# Mutating a minibinder against a Sphingomonas SMI1/KNR4 family protein

Target, an SMI1/KNR4 family protein from Sphingomonas: MGWFSGGKKRTDQTRAIFSRHVDGDFTLYPLGEGNATEAEVQALGKSLGVRFPDEFIDHVSGEFPGAIVLAAERVWPRPQPLQVAPFWQFLYGVHSFTPLTTSEDWMRMDVVGSQFQSQTGHAAVPILKRIGDANVYCADSEGHILEFDHEMNTLEPIELGFWALLEREVCELVERKNRLIAERDRTA

Starting binder, 87 residues: GEITLRVYDPEEGEYVIIEMENYHDLVLPLFAQSPFRLERIFDLIYEEDPDWVEEFLEENGFDEDDLSYRQYVAVIAAFAEYQNEQQ

This is the structural model for those sequences.
Amino acid sequence: MGWFSGGKKRTDQTRAIFSRHVDGDFTLYPLGEGNATEAEVQALGKSLGVRFPDEFIDHVSGEFPGAIVLAAERVWPRPQPLQVAPFWQFLYGVHSFTPLTTSEDWMRMDVVGSQFQSQTGHAAVPILKRIGDANVYCADSEGHILEFDHEMNTLEPIELGFWALLEREVCELVERKNRLIAERDRTA
Amino acid sequence: GEITLRVYDPEEGEYVIIEMENYHDLVLPLFAQSPFRLERIFDLIYEEDPDWVEEFLEENGFDEDDLSYRQYVAVIAAFAEYQNEQQ
Repeated sequence: MGWFSGGKKRTDQTRAIFSRHVDGDFTLYPLGEGNATEAEVQALGKSLGVRFPDEFIDHVSGEFPGAIVLAAERVWPRPQPLQVAPFWQFLYGVHSFTPLTTSEDWMRMDVVGSQFQSQTGHAAVPILKRIGDANVYCADSEGHILEFDHEMNTLEPIELGFWALLEREVCELVERKNRLIAERDRTA
Repeated sequence: GEITLRVYDPEEGEYVIIEMENYHDLVLPLFAQSPFRLERIFDLIYEEDPDWVEEFLEENGFDEDDLSYRQYVAVIAAFAEYQNEQQ
């Protein structure tokens, strides 16, 4: 890995995960312009009553202030709101959240975190989400990662660190894209 | 086209404002929301224009007591378009 090469600049882990698993059918975007320091992210967690995992802090305080990975529209046309299709065909992207307060509300940890706590009653803050899925991954007051089940209003522990979780979600996104193309080609 | 959802929340004393920059991004800000947030926005839309909501639900065969996550997105997106046409 470029990370361990002496004398070379480290590769951002978000970009490294993207580069390992995705092809030109995807785009990686930052969730805003600017950067946050580790201290600012930690302070945000404290204000929301959670402790972000160290790897998540590294994620949002590195090259990206949070990130979104989207399948290109040319290979995965965005579903129409009323489209009849299997649920997984709506899951065309994965995103984290941003500590930046200049970004859109749906991206912002302060906005989304406060809303989540008010609406669910859990002392947790969203950190990673599949686009189109009502479930979300969260951090709690002890730095654990949990998956929110919206139907049951419960949090279930995840035995993965943030980087492993992000990589799993990116890999599954790629598999969904490949499945979509394969099914489309069979019906063409 | 840019489309803005604007609906008053009397409990917060302010408007809920969601901006969408173009057609292919219309639903992304909504699909990023929690289901509880979408349900709240739906309730605010219903309070603002119950006739529109009732007609939309009927036309699409939606049950207001059993809306899925995607159906909330669909109602809210359609209302945002309707609002912007009324300007």

The binder's four helices face a site that includes the target's Trp106, the loop from Ile131 to Ala134, a patch around Gln119 and Phe148, and a loop carrying Pro81 and Leu82. The structures here are computed, not measured, so every effect on binding is a prediction too.

Each step mutates the incumbent, the best design so far. Mutated residues belong to the binder, and the residues they touch belong to the target.

## Step 1: phenylalanine 36 to tryptophan

Phe36, in helix 2, packs against Gln119, Thr120 and Phe148. Does this variant show enhanced predicted affinity over the starting design?

Result: No, greatly diminished. The complex cannot be modelled with confidence. The larger ring may not fit as this binder sits.

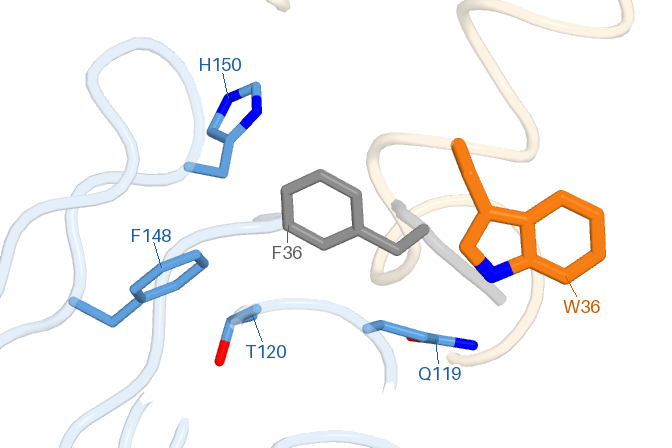
Phenylalanine 36 to tryptophan near Gln119, Thr120 and Phe148, with the old side chain gray, the new one orange and target residues blue. Only one of the repeated predictions is pictured each time, with dashes for its possible hydrogen bonds; the discussion ignores those that don't recur across predictions.

## Step 2: tyrosine 69 to phenylalanine

Tyr69, in helix 4, hydrogen bonds to Lys129 and rests on Gly132, Asp133 and Ala134. Does the mutation tend to improve or spoil binding?

Result: It is predicted to spoil it badly, and no reliable pose emerges. Only the hydroxyl is removed, which suggests that its bond to Lys129 helps anchor the starting design.

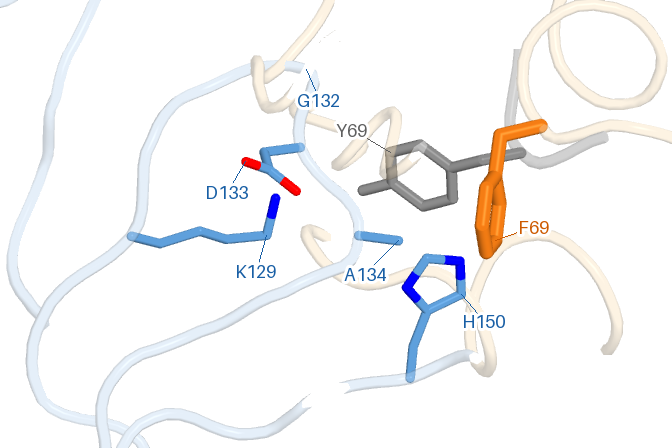
Tyrosine 69 to phenylalanine, overlaid on the earlier pose near Lys129 and Gly132.

## Step 3: leucine 28 to isoleucine, alanine 32 to serine, tyrosine 69 to aspartate

In helix 1, Leu28 touches Ile68, Trp106 and Ile131, and Ala32 touches Trp106. Tyr69 holds Lys129 and the neighboring loop. Is this variant a weaker or stronger partner?

Result: Much weaker, the prediction suggests, with no dependable placement. Losing the tyrosine could be enough, but the three effects cannot be separated.

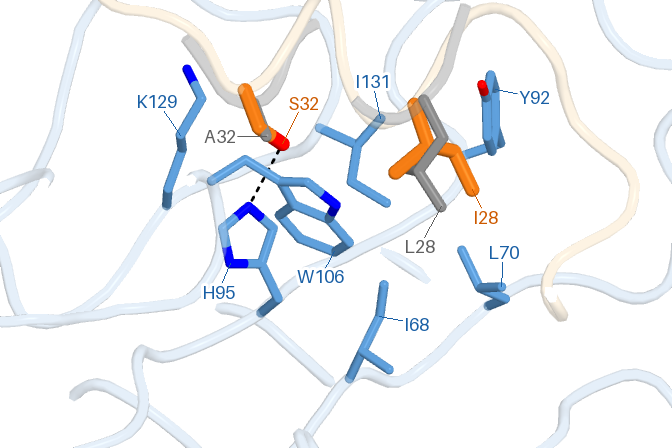
Leucine 28 to isoleucine and alanine 32 to serine near Ile68, Trp106 and Ile131.

## Step 4: tyrosine 69 to glutamate

Tyr69 offers a hydroxyl to Lys129 and a ring to the Gly132 loop. Can glutamate be regarded as beneficial here?

Result: No, it is computed to be highly detrimental, and the pose is uncertain. An acid could pair with lysine, but it lacks the ring and may be repelled by the target's Asp133. The starting design seems to need ring and hydroxyl together.

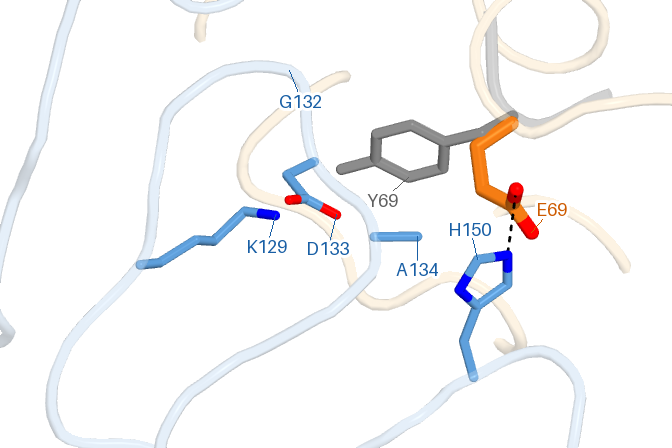
Tyrosine 69 to glutamate near Lys129 and Asp133.

## Step 5: phenylalanine 31 to aspartate

Phe31, in helix 1, lies against Gly132, and its backbone hydrogen bonds to Lys129. If the incumbent acquires this mutation, which way does binding move?

Result: Upward, in the model, and this variant becomes the incumbent. Asp31 packs against Tyr92 and hydrogen bonds to it, while its backbone bonds to that of Gly132. A short polar side chain probably satisfies the tyrosine and lets the backbones meet.

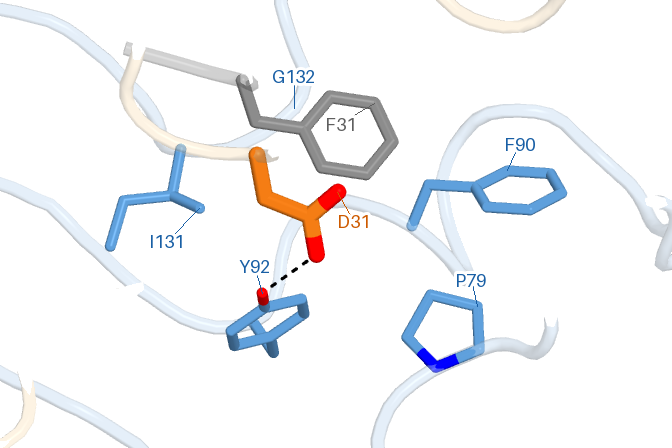
Phenylalanine 31 to aspartate near Tyr92 and Gly132.

## Step 6: proline 29 to tyrosine, alanine 32 to asparagine, phenylalanine 36 to tryptophan

Pro29, in helix 1, now has no steady contact, and Ala32 touches Trp106. Phe36 meets Gln115, Gln119, Thr120, Phe148 and His150. Is predicted affinity enhanced?

Result: Yes, greatly, and all three mutations are carried forward. Tyr29 packs on Trp106. Asn32 hydrogen bonds to His95 and touches Trp106 and Ile131, while Trp36 adds Phe116 to its patch. The binder's Tyr69 gives up its Lys129 bond, so that bond is dispensable here.

Tryptophan 36 alone did poorly in step 1. Better anchoring of helix 1, including Asp31, may now accommodate it, though no single mutation can take the credit.

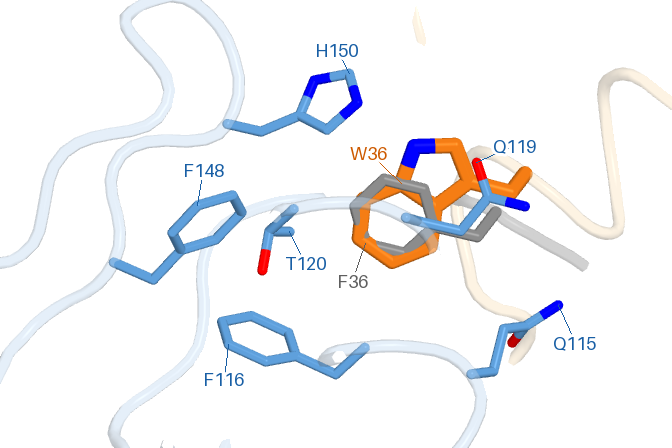
Phenylalanine 36 to tryptophan near Phe116, Gln119 and Phe148.

## Step 7: aspartate 31 to leucine, tryptophan 36 to tyrosine, arginine 70 to asparagine

Asp31 bonds to Tyr92, Lys129 and Gly132, and Trp36 covers the Phe148 patch. Arg70, in helix 4, lies on Phe87 and Phe90. Do these mutations improve or spoil binding?

Result: They are expected to spoil it severely. Leu31 gains nonpolar contacts but loses the bonds to Tyr92 and Lys129. Tyr36 no longer reaches Gln115, Phe116 or His150, and Asn70 misses Phe87. Any of these losses could contribute.

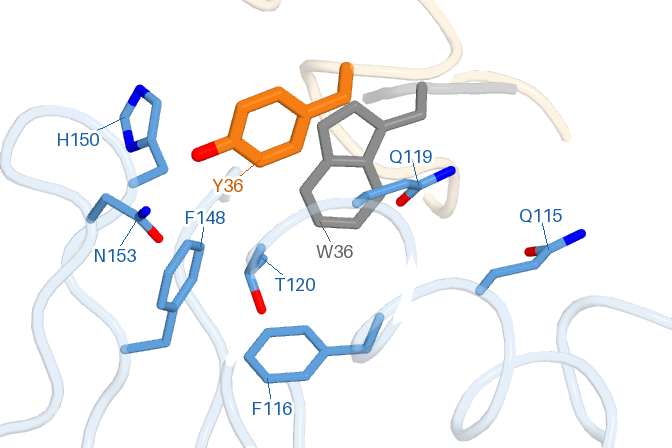
Tryptophan 36 to tyrosine near Gln115, Phe116, Phe148 and His150.

## Step 8: aspartate 31 to tyrosine, serine 34 to aspartate, phenylalanine 62 to isoleucine

Asp31 hydrogen bonds to Tyr92. In the binder's loops, Ser34 bonds to Gln115 and Phe62 touches Leu82. Is this variant a weaker or stronger partner?

Result: Apparently neither, as modelled, so the incumbent stays. Tyr31 packs on Tyr92, Ile131 and Gly132 and keeps the backbone bonds to Lys129 and Gly132. Asp34 has no steady partner, while Ile62 still meets Leu82. The extra packing may offset the lost side-chain bonds.

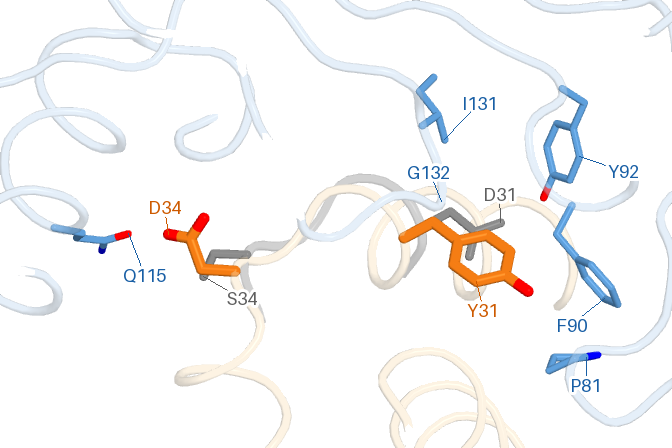
Aspartate 31 to tyrosine and serine 34 to aspartate near Tyr92, Gln115 and Gly132.

## Step 9: tyrosine 29 to arginine, aspartate 31 to tryptophan, proline 35 to leucine

Tyr29 rests on Trp106, and Asp31 engages Tyr92, Lys129 and Gly132. Pro35, in helix 2, touches Ala134 and His150. Can this set be regarded as beneficial?

Result: No, the prediction is strongly detrimental. Arg29 adds a salt bridge to Glu104, and Leu35 keeps proline's partners. Trp31, however, packs on Pro81, Phe90 and Gly132 without any of aspartate's hydrogen bonds. That loss plausibly outweighs the salt bridge, though it is not isolated.

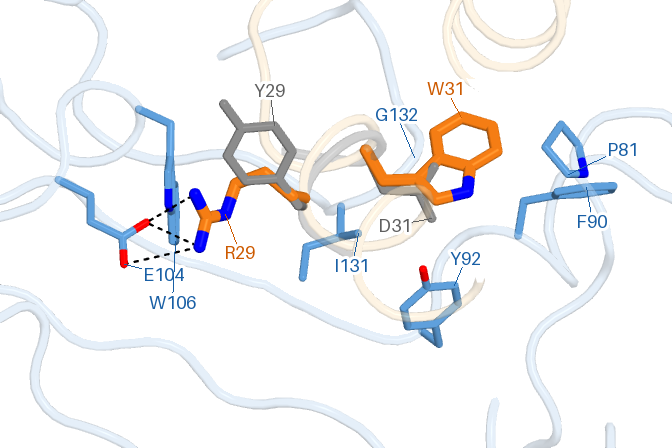
Aspartate 31 to tryptophan and tyrosine 29 to arginine near Phe90, Tyr92, Glu104 and Trp106.

## Step 10: serine 34 to lysine, proline 35 to phenylalanine, phenylalanine 56 to tyrosine

Ser34 bonds to Gln115, Pro35 meets Ala134 and His150, and Phe56, in helix 3, touches Leu82. Which way would these mutations move binding?

Result: Sharply downward, by prediction, leaving no trustworthy pose. Larger residues at 34 and 35 may crowd the target, and removing proline may loosen the start of helix 2.

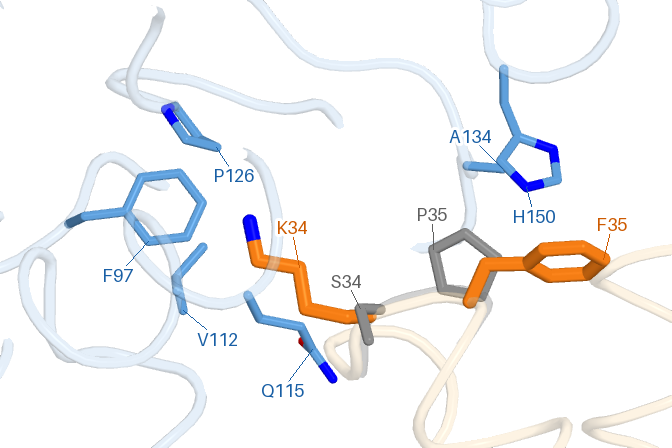
Serine 34 to lysine and proline 35 to phenylalanine, overlaid on the earlier pose near Gln115, Ala134 and His150.

## Step 11: tryptophan 36 to methionine, arginine 37 to glycine, tyrosine 69 to phenylalanine

Trp36 spans the Phe148 patch, neighboring Arg37 grazes Gln115, and Tyr69 rests on Gly132 and Ala134. Does the variant show enhanced predicted affinity?

Result: No, much diminished. Met36 retains only Gln119, which Gly37 brushes, while Phe69 keeps tyrosine's packing. Uncovering the patch is a likely cause, and glycine may also destabilize the helix.

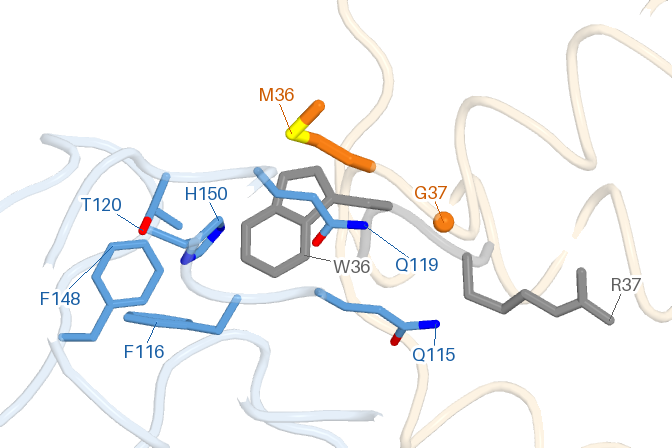
Tryptophan 36 to methionine and arginine 37 to glycine near Gln115, Gln119 and Phe148.

## Step 12: phenylalanine 56 to tyrosine

Phe56 packs against Leu82. Does this mutation alone tend to improve or spoil binding?

Result: It seems to do neither in the model, and is not kept. Tyr56 only skims Leu82, so the position appears forgiving. This points to the mutations at 34 and 35 as the trouble in step 10.

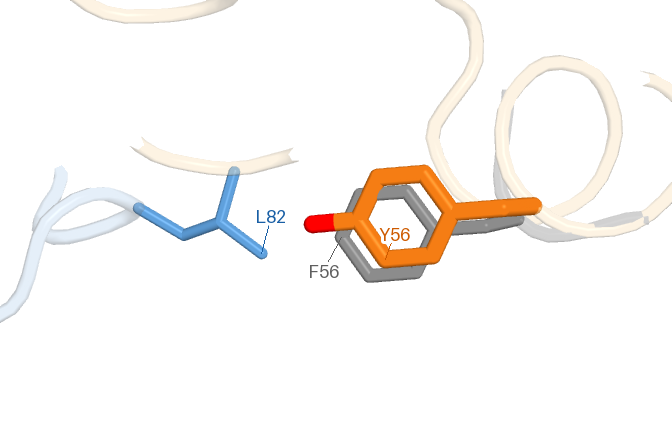
Phenylalanine 56 to tyrosine beside Leu82.

## Step 13: arginine 70 to tryptophan

Arg70 lies along Phe87 and Phe90. Is the tryptophan variant a weaker or stronger partner?

Result: Far weaker, the computation indicates. Trp70 touches Pro79, Phe90 and Gly132, and the binder shifts. Its Tyr29 leaves Trp106, and its Glu21 and Asp25 approach the target's like-charged Glu104. The rigid ring probably cannot fit where flexible arginine does.

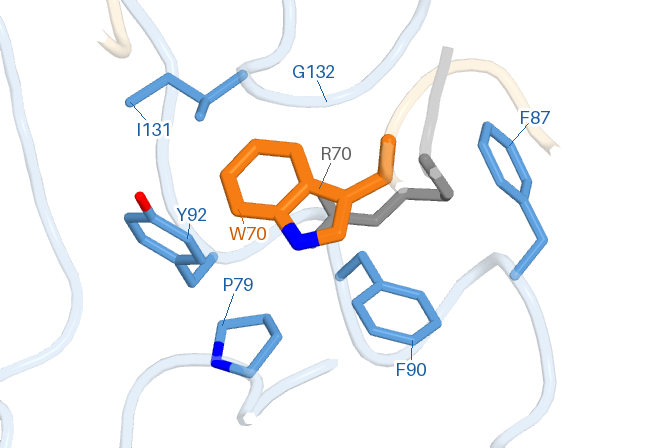
Arginine 70 to tryptophan near Pro79, Phe87, Phe90 and Gly132.

## Step 14: leucine 28 to methionine

Leu28 now touches Leu70, Tyr92 and Ile131. Can methionine be regarded as beneficial?

Result: No, it is predicted to be inconsequential, and leucine stays. Met28 keeps only Tyr92, while the binder's Val27 picks up Pro81. A flexible nonpolar side chain seems an adequate substitute.

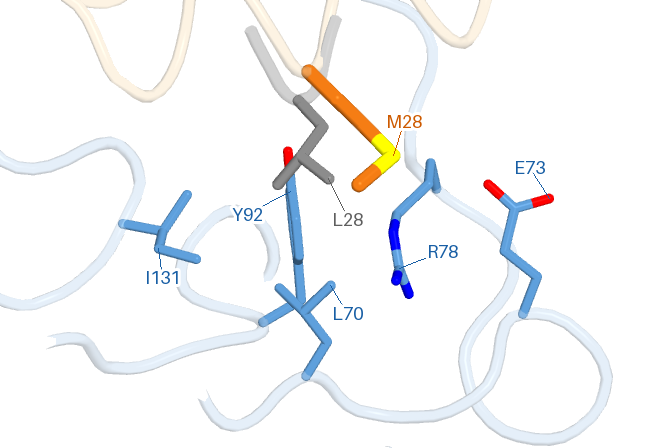
Leucine 28 to methionine near Leu70, Tyr92 and Ile131.

## Step 15: glutamine 33 to arginine

Gln33, in the loop after helix 1, packs on Trp106. If the incumbent acquires arginine here, which way does binding move?

Result: Steeply downward, as modelled. Arg33 still touches Trp106. The binder's Ser34 loses Gln115, and its Trp36 loses Gln115 and His150, but the same losses accompany the neutral step 12. The contacts do not explain this drop.

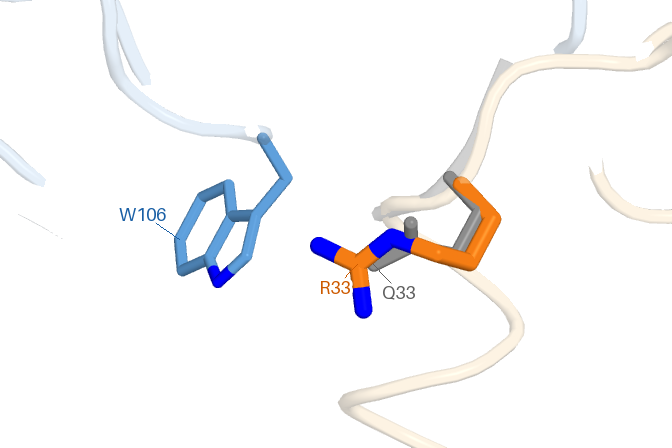
Glutamine 33 to arginine beside Trp106.

## Step 16: histidine 24 to phenylalanine, phenylalanine 56 to methionine, glutamate 81 to glutamine

His24, in helix 1, packs against and hydrogen bonds to Glu73. Phe56 touches Leu82, and Glu81, in helix 4, has no steady contact. Is predicted affinity enhanced?

Result: Yes, plainly, and all three mutations are kept. Phe24 gives up the hydrogen bond but packs on both Glu73 and Arg78. Met56 retains Leu82, and Gln81 grazes the target's Pro81. An aromatic ring suits arginine's flat charged group and may help, although the mutations are tested only together.

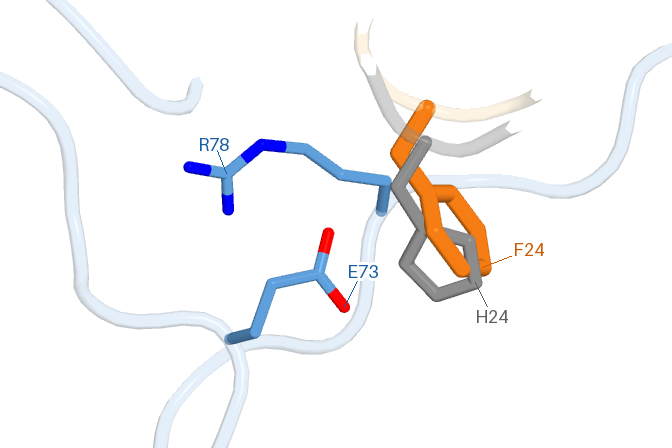
Histidine 24 to phenylalanine near Glu73 and Arg78.

## The final design

The step 16 variant is the best overall. It carries the mutations of steps 5, 6 and 16, has a confidently modelled interface, and is predicted to bind far better than the start.

Final binder: GEITLRVYDPEEGEYVIIEMENYFDLVLYLDNQSPWRLERIFDLIYEEDPDWVEEMLEENGFDEDDLSYRQYVAVIAAFAQYQNEQQ

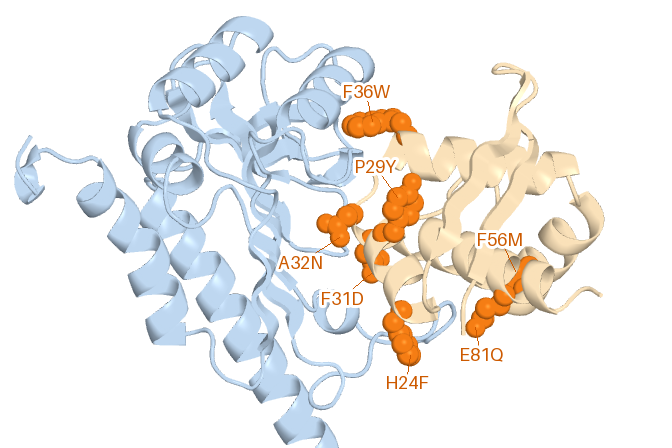
The final complex, with the target pale blue, the binder pale orange and side chains that differ from the start as orange spheres.

## What does this target want from a binder?

The predictions favor a well-anchored helix 1. Aspartate at binder position 31 bonds to the target's Tyr92, with backbone bonds to Lys129 and Gly132. Tyrosine at 29 and asparagine at 32 engage the target's Trp106, and the asparagine also bonds to His95. Position 28 takes leucine or methionine, and the best design has phenylalanine at 24.

With that anchoring in place, the models favor tryptophan at 36 over the target's Phe116, Gln119, Thr120 and Phe148, with proline at 35. They also favor tyrosine at 69 on the target's Gly132 loop and arginine at 70 along its Phe87 and Phe90. Binder positions 56 and 62, facing the target's Leu82, appear to tolerate different hydrophobic side chains.

The predictions argue against acids at 69, tryptophan at 70 and arginine at 33. Less certainly, because these come in combinations, they discourage bulk at 34 and 35, shrinking Trp36, and residues at 31 that break its backbone bonds.